The target is carnitine operon protein CaiE from Burkholderiales.

Target sequence: MTCYELSGKRPCIDASSFVHESAVLIGDVHIGPGCYIGPCASLRGDFGRIEVGAGSNIQDCCVLHVAHGEFCRLEINSHIGHGAIVHGAHIGRDAMIGMNAVVMDGVEVGDTAIVGACAFLAGGATYSARHARNWSACARRTRAHAE

Starting antibody Fv, numbered sequentially along each chain: VH: EVQLVQSGAEVKKPGASVKVSCKASGYTSLAYGIYWVRQAPGQGLEWIGEINALFDEKNFNEKFKSRATLTVDTSTSTAYLELSSLRSEDTAVYYCARRTRRLYWGQGTLVTVSS VL: DIQMTQSPSSLSASVGDRVTITCKASQNIYGYLAWFQQKPGKAPKGLIRSSSILYSGVPSRFSGSGSGTDFTLTISSLQPEDFATYYCQQYYSDVKTFGQGTKVEIK

The two are predicted to dock like this:
């Protein structure tokens, strides 16, 4: 993995976690124990902090970013599917984010929630396990309109 | 909206201990960036310490380090500040706060220490 | 610990005035600086994070600037609801510290 300092902050990675050599970690990034960070993942904390809770799994080509003064927080055992973008959001314990989903600033995904593949979660919203299922349907419609 | 709801006012004698609670309401699970601030009457804000239960990290203002205990009950989403060996100068309003994308403050808990 | 020194400790101003409050850190804190507003009997309210970024819902008459050790909060045109005490806070260090506060009073 490649780690870079930004504004006096360096990534802090628990020794028990695996970070693929092609992953890029920049700035205020904190990786808890037993995590997996997959190939080509990009985690960048710009004056904000990215927190990855124990046992979490971040799959290939995911992007985690946080706006200045913000937090991007993944709770224990969260799963971020291939190619997903999580931007300044809070992902609950045991939650699953589907492949290529886009989770925008201020979204809170509840514990055990499942977000469908290619879902779009608009900023500022809160999603429980029940609400996250409904968002999958909405995201599917939104994607269809874009085509 | 997410709120931090604190326990009620307390009156204590010097030498006693006080335990102030701070419960996160709403859809947010465990509050991972809870810090505590106090404000004595007519005085400025004073940072006490912080706890991040996600990483089992605690940081304290040196002034309080020997007397303050910070804990989090993950099952109830409640943070606690316990301050022991109370003195009259510990009379203050105690706030919990969470700095995330949105900045949340508890309503404050007045602790009065008097003989 | 990183010392935060605010200037002035208090000031008197009229509605419509431009108000400037400064905050100086004892060491480089880069841009890890927040500003808070507090009205009597109420909890503090966040105004600015990262030296210059407004929290949601904060009026655009508030602005922040600076980096390193010297920081400024500006209110471009003071409103009646802006009479309050203002605090800076550094959050670069694990041990956070506030400035002593600046009270903005009606002239």
């Amino acid at each position: 993995m490649t780690c870079y300092e930004l504004s006096g902050k360096r990534p802090c990675i628990d020794a028990s976690s695996f970070v693929h050599e092609s992953a890029v970690l920049i700035g205020d990034v904190h990786i808890g124990p037993g995590c997996y960070i997959g190939p080509c993942a990009s985690l960048r904390g710009d004056f904000g902090r990215i927190e990855v809770g124990a046992g979490s799994n971040i799959q290939d080509c995911c992007v985690l970013h946080v706006a200045h003064g913000e937090f991007c927080r993944l709770e224990i055992n969260s799963h971020i599917g291939h190619g997903a973008i999580v931007h300044g959001a809070h992902i609950g314990r045991d939650a699953m984010i589907g492949m290529n989903a886009v989770v925008m600033d201020g979204v809170e995904v509840g514990d055990t929630a499942i977000v469908g593949a290619c879902a779009f979660l608009a900023g500022g919203a809160t999603y429980s396990a029940r609400h996250a299922r409904n968002w999958s349907a909405c995201a599917r419609r939104t994607r269809a309109h874009a085509e | 909206e997410v709120q931090l709801v604190q326990s009620g006012a307390e009156v204590k004698k010097p030498g006693a201990s006080v335990k102030v609670s701070c419960k996160a309401s709403g859809y947010t699970s465990l509050a991972y960036g809870i810090y505590w601030v106090r404000q004595a009457p007519g005085q400025g804000l004073e940072w006490i310490g912080e706890i991040n239960a996600l990483f089992d990290e605690k940081n304290f203002n040196e002034k309080f380090k020997s007397r303050a205990t910070l804990t989090v009950d993950t099952s109830t989403s409640t943070a606690y500040l316990e301050l022991s060996s109370l003195r009259s100068e510990d009379t203050a309003v105690y706030y919990c706060a969470r700095r995330t994308r949105r900045l949340y403050w508890g309503q404050g808990t007045l602790v009065t220490v008097s003989s | 610990d990183i010392q935060m020194t605010q200037s002035p400790s208090s000031l008197s101003a009229s509605v419509g005035d431009r108000v400037t409050i400064t905050c100086k850190a004892s060491q480089n804190i880069y841009g890890y600086l927040a500003w808070f507003q507090q009205k009597p009997g109420k909890a503090p309210k966040g105004l600015i994070r990262s030296s210059s970024i407004l929290y949601s819902g904060v009026p655009s008459r508030f602005s922040g600037s600076g980096s390193g050790t010297d920081f400024t909060l500006t209110i471009s045109s003071l409103q009646p609801e802006d009479f309050a005490t203002y605090y800076c806070q550094q959050y670069y260090s694990d041990v956070k510290t506030f400035g002593q506060g600046t009270k903005v009073e009606i002239k």

Every structure and binding outcome here comes from prediction, and nothing was measured.

## Mutant 1

Heavy L54F with light G31N is predicted to destabilize the complex severely. Heavy Leu54, in CDR-H2, rests against target Gly53 and Arg73, whereas light Gly31 has no stable contact. The mutant cannot be placed reliably. A phenyl ring may crowd the site at heavy 54, but either mutation could be responsible.

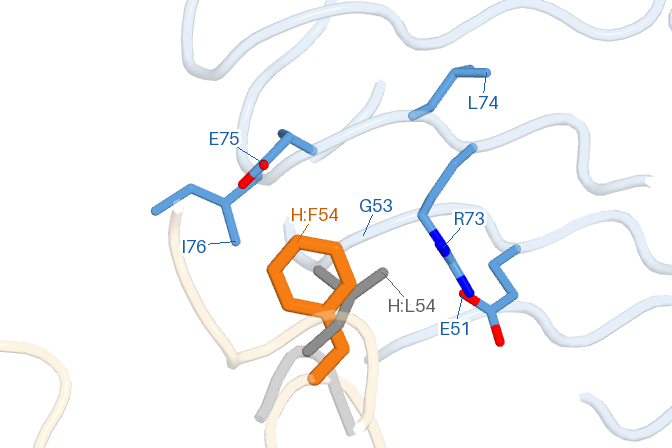
Heavy L54F near target Gly53, Arg73 and Glu75, with the old side chain gray, the new one orange and target residues blue. In every panel, a dashed line is a polar contact in that particular model; the text goes by what most predictions agree on, which may be fewer bonds.

## Mutant 2

With heavy R101K and light Y30F, the predicted effect is negative. Heavy Arg101, in CDR-H3, forms a salt bridge with target Glu70 and lies against Asp105 and Gly106. Lysine keeps the charge but only grazes the target. Light Phe30 preserves the tyrosine's packing on target Ser7 and Gly8, so losing arginine's reach and broad guanidinium group is the likelier cause.

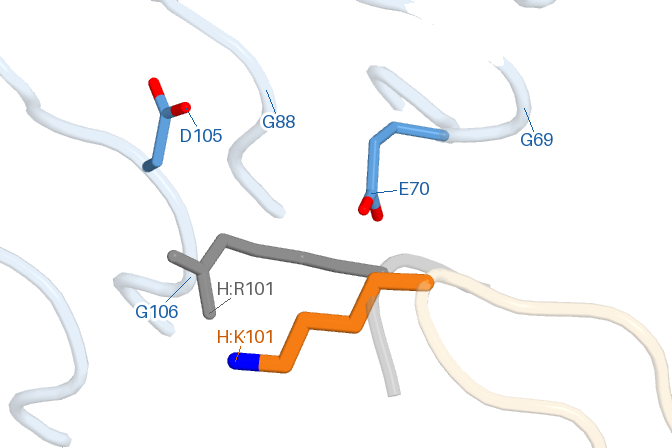
Heavy R101K beside target Glu70, Asp105 and Gly106.

## Mutant 3

Heavy A31L with light I53F ranks higher and becomes the parent sequence. Neither residue at heavy 31 holds a contact. In CDR-L2, light Phe53 meets target His68 as the isoleucine did, and an aromatic ring may suit the imidazole better. Light Ser50 gains a hydrogen bond to that histidine, while heavy Tyr27 and Arg101 let go of target Thr126 and Asp105, respectively.

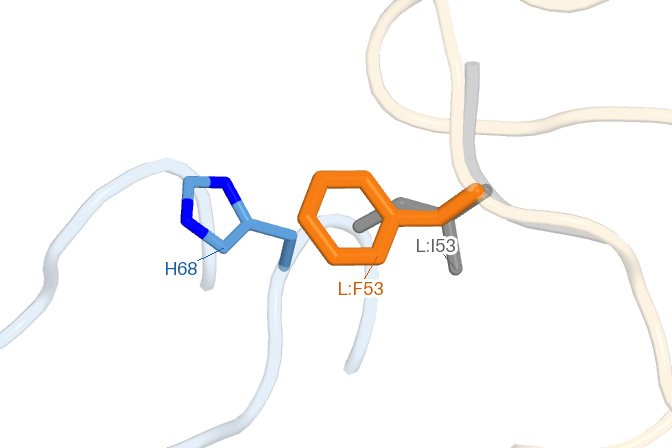
Light I53F beside target His68.

## Mutant 4

Light Y30D with light Y32V is predicted to weaken binding greatly, and no dependable pose remains. In the parent sequence these CDR-L1 tyrosines cover a target loop: Tyr30 lies on Ser7 and Gly8, and Tyr32 on Lys9 and nearby Phe47. Aspartate and valine are probably too small to replace that surface.

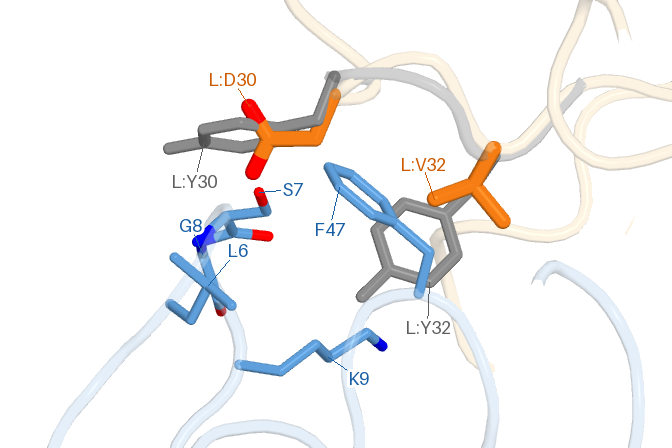
Light Y30D and Y32V, laid onto the parent pose, near target Ser7, Gly8, Lys9 and Phe47.

## Mutant 5

Heavy Y32F with light Y30L is far inferior by the score. Heavy Tyr32, in CDR-H1, touches target Arg73 and His90 and hydrogen-bonds to Glu75. Phenylalanine lacks the hydroxyl, and leucine removes the light-chain ring over target Ser7 and Gly8. Without a credible pose, the two losses cannot be separated.

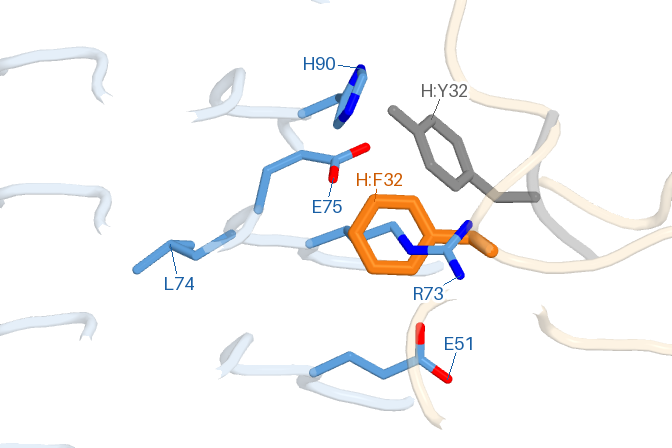
Heavy Y32F, laid onto the parent pose, near target Arg73, Glu75 and His90.

## Mutant 6

For light S50N with light Y92W, the predicted effect is about neutral, so the parent sequence stays. Light Asn50 gives up the hydrogen bond to target His68 but contacts both His68 and Gly69. In CDR-L3, Trp92 retains the packing on target Gly8 and Lys9 and the main-chain bond to Lys9, while its other hydrogen bond shifts from the backbone of Gly8 to that of Ser7. Either large aromatic seems to fit.

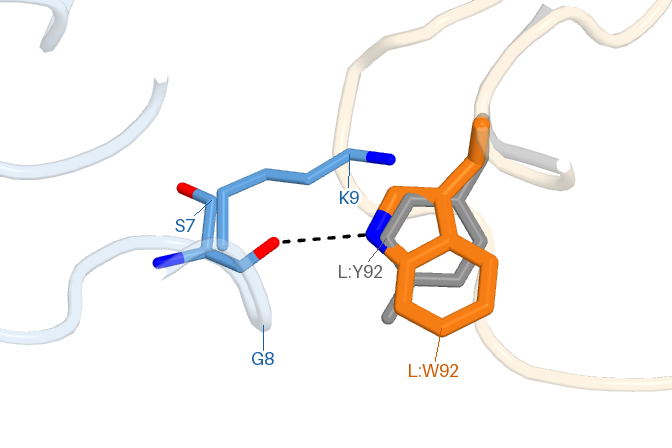
Light Y92W beside target Ser7, Gly8 and Lys9.

## Mutant 7

The combination of heavy Y27N, N52I and L54N ranks far lower and yields no trustworthy pose. In the parent sequence, heavy Tyr27 contacts target Glu108, Asn52 hydrogen-bonds to Glu51, and Leu54 sits against Gly53 and Glu75. Isoleucine's side chain cannot donate that bond, and the asparagines offer less nonpolar surface. Any of these could contribute.

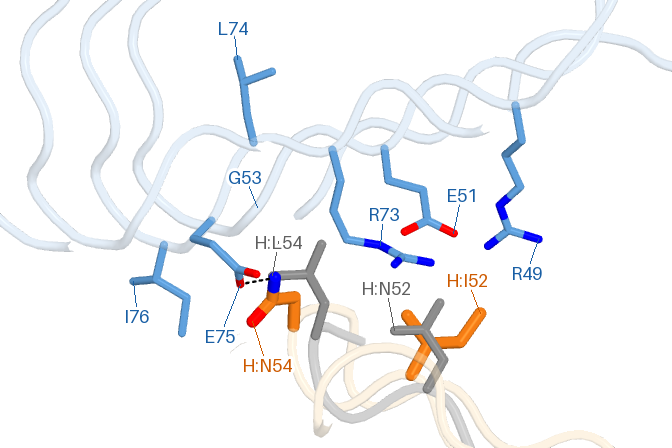
Heavy N52I and L54N near target Glu51, Gly53 and Glu75.

## Mutant 8

Light R49K with light K96R is predicted to stabilize the complex, and both are carried forward. At framework position 49, lysine keeps the salt bridge to target Glu70 and the contact with Gly69, but loses arginine's hydrogen bond to the His68 backbone. Light 96 makes no lasting contact either way, and heavy Arg101 regains target Asp105. These small shifts do not clearly explain the gain.

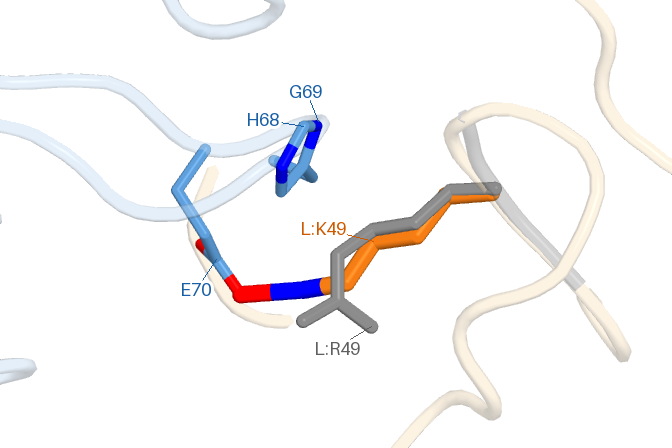
Light R49K beside target His68, Gly69 and Glu70.

## Mutant 9

Heavy S29K, L54V and E57I together are predicted to weaken binding. Heavy 29 trades a hydrogen bond to target Glu75 for a salt bridge with Asp111. The shorter heavy Val54 scarcely reaches target Gly53 and Glu75, and Ile57 loses the glutamate's faint contact with His30. Light Ser50 also switches its hydrogen bond from target His68 to the Gly69 backbone. The new ion pair apparently cannot offset the losses.

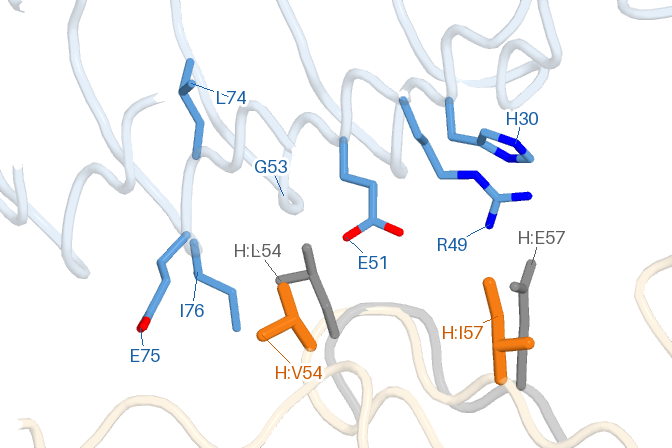
Heavy L54V and E57I near target His30, Gly53 and Glu75.

## Mutant 10

When heavy Y32F is paired with light Y32V, the predicted effect is strongly negative. The heavy tyrosine had rested on target Glu75, and the light one on Lys9 and Phe47; now the binding mode is uncertain. Both mutations have appeared in earlier steep losses, but neither alone, so both remain suspects.

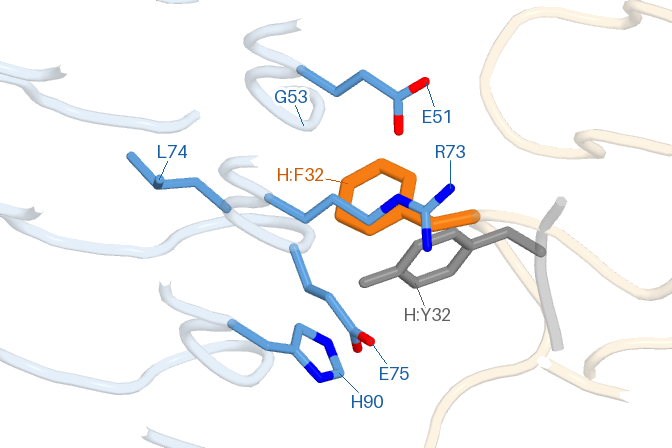
Heavy Y32F near target Arg73, Glu75 and His90.

## Mutant 11

Heavy R99D with light Y30T and S50N is predicted to destabilize the complex sharply, leaving no convincing pose. Light S50N, beside target His68, was tolerated in mutant 6, which points toward the other two. Aspartate replaces heavy Arg99's long side chain on target Phe71 with a negative charge near Glu70, and threonine removes the light-chain ring from target Ser7 and Gly8.

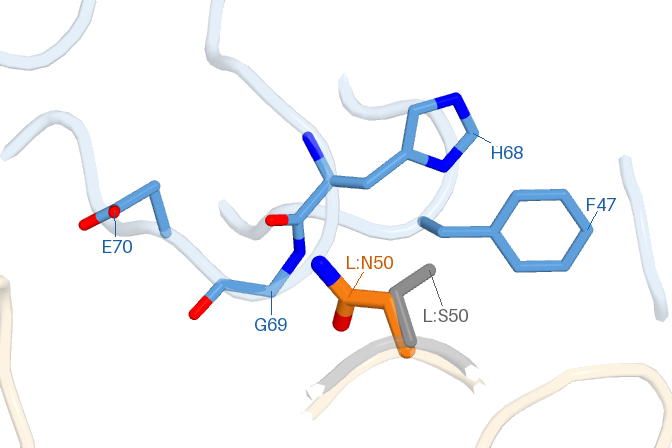
Light S50N, laid onto the parent pose, near target His68 and Gly69.

## Mutant 12

Heavy L54R and R101T with light F53M rank far below the parent sequence, with no reliable placement. Arginine puts bulk and charge where heavy Leu54 met target Gly53 and Glu75. Threonine is probably too short to span target Glu70, Asp105 and Gly106, and methionine takes the ring away from His68. Their individual costs are unknown.

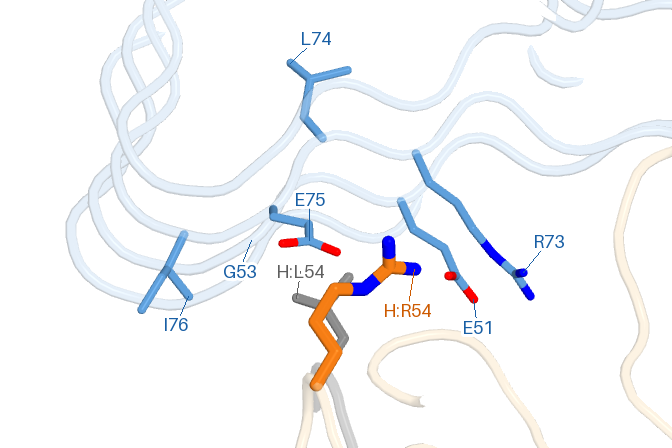
Heavy L54R, laid onto the parent pose, near target Gly53, Arg73 and Glu75.

## Mutant 13

Heavy R99Y with light Y91D is roughly level by the score and is not kept. Heavy Tyr99 lies on target Phe71 as the arginine did, suggesting that packing surface matters more here than positive charge. Light 91 loses only a marginal contact with target Gly69. Elsewhere, heavy Tyr27 reaches target Glu108, and light Ser50 loses its bond to His68.

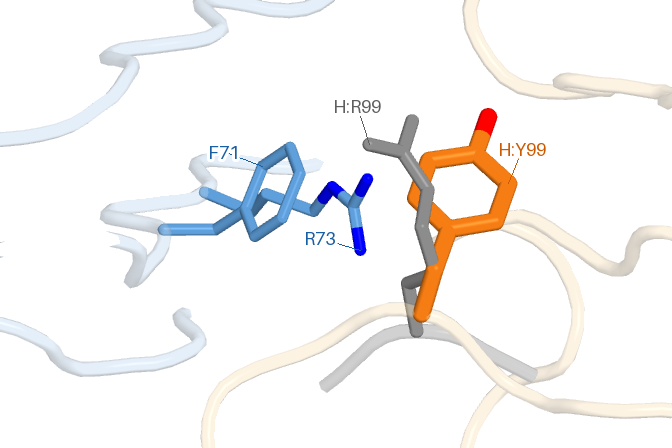
Heavy R99Y beside target Phe71 and Arg73.

## Mutant 14

Heavy Y32L with light G31S and Y55F is predicted to strengthen binding, and all three are kept. Heavy Leu32 settles against target His90, whereas the tyrosine lay on Glu75. Light 31 loses a slight contact with target Phe47, and light 55 has no consistent contact before or after. Light Tyr32 gains a hydrogen bond to the target Ser7 backbone, while Ser50 loses its bond to His68. The heavy Tyr32 hydroxyl thus appears dispensable in this setting, though no single mutation can take the credit.

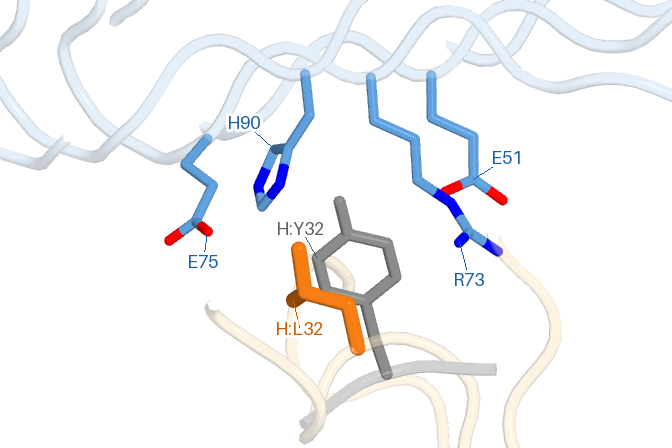
Heavy Y32L near target Glu75 and His90.

## What the predictions favor

Mutant 14 is the best design overall, ranking far higher than the start with a confidently predicted interface. It carries heavy A31L and Y32L, and light G31S, R49K, I53F, Y55F and K96R.

Final sequence: VH: EVQLVQSGAEVKKPGASVKVSCKASGYTSLLLGIYWVRQAPGQGLEWIGEINALFDEKNFNEKFKSRATLTVDTSTSTAYLELSSLRSEDTAVYYCARRTRRLYWGQGTLVTVSS VL: DIQMTQSPSSLSASVGDRVTITCKASQNIYSYLAWFQQKPGKAPKGLIKSSSFLFSGVPSRFSGSGSGTDFTLTISSLQPEDFATYYCQQYYSDVRTFGQGTKVEIK

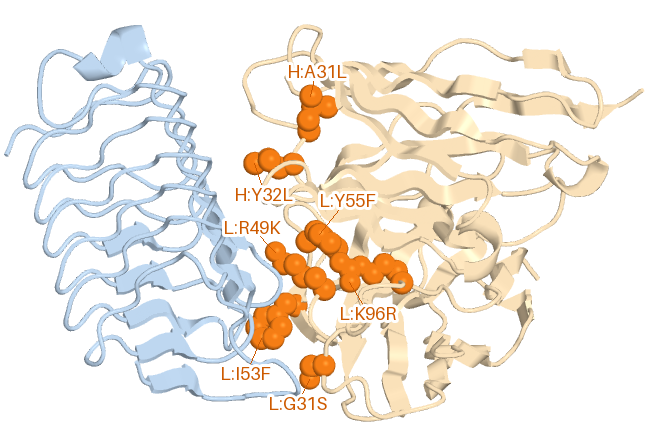
The final complex, with the target pale blue, the binder pale orange and side chains that differ from the start as orange spheres.

On the light chain, the predictions favor aromatics over the target's Ser7 to Lys9 loop: tyrosines at 30 and 32, and tyrosine or tryptophan at 92. The target's His68 to Glu70 loop suits phenylalanine at light 53, a small polar residue at 50, and a positive charge at 49 to pair with Glu70.

On the heavy chain, they favor leucine at 32 against target His90, leucine at 54 against Gly53 and Glu75, arginine or tyrosine at 99 over Phe71, and arginine at 101 near Gly106. Heavy Ser29 and Asn52 supply hydrogen bonds to target Glu75 and Glu51. Heavy Phe55, never varied, covers target His30, Gly32, Glu51 and Val52.

The changes to avoid are replacing light Tyr30, light Tyr32, heavy Leu54 or heavy Arg101, and introducing heavy Phe32, Ile52 or Asp99. Every mutant with one of these ranks lower, although each was tried only alongside other mutations.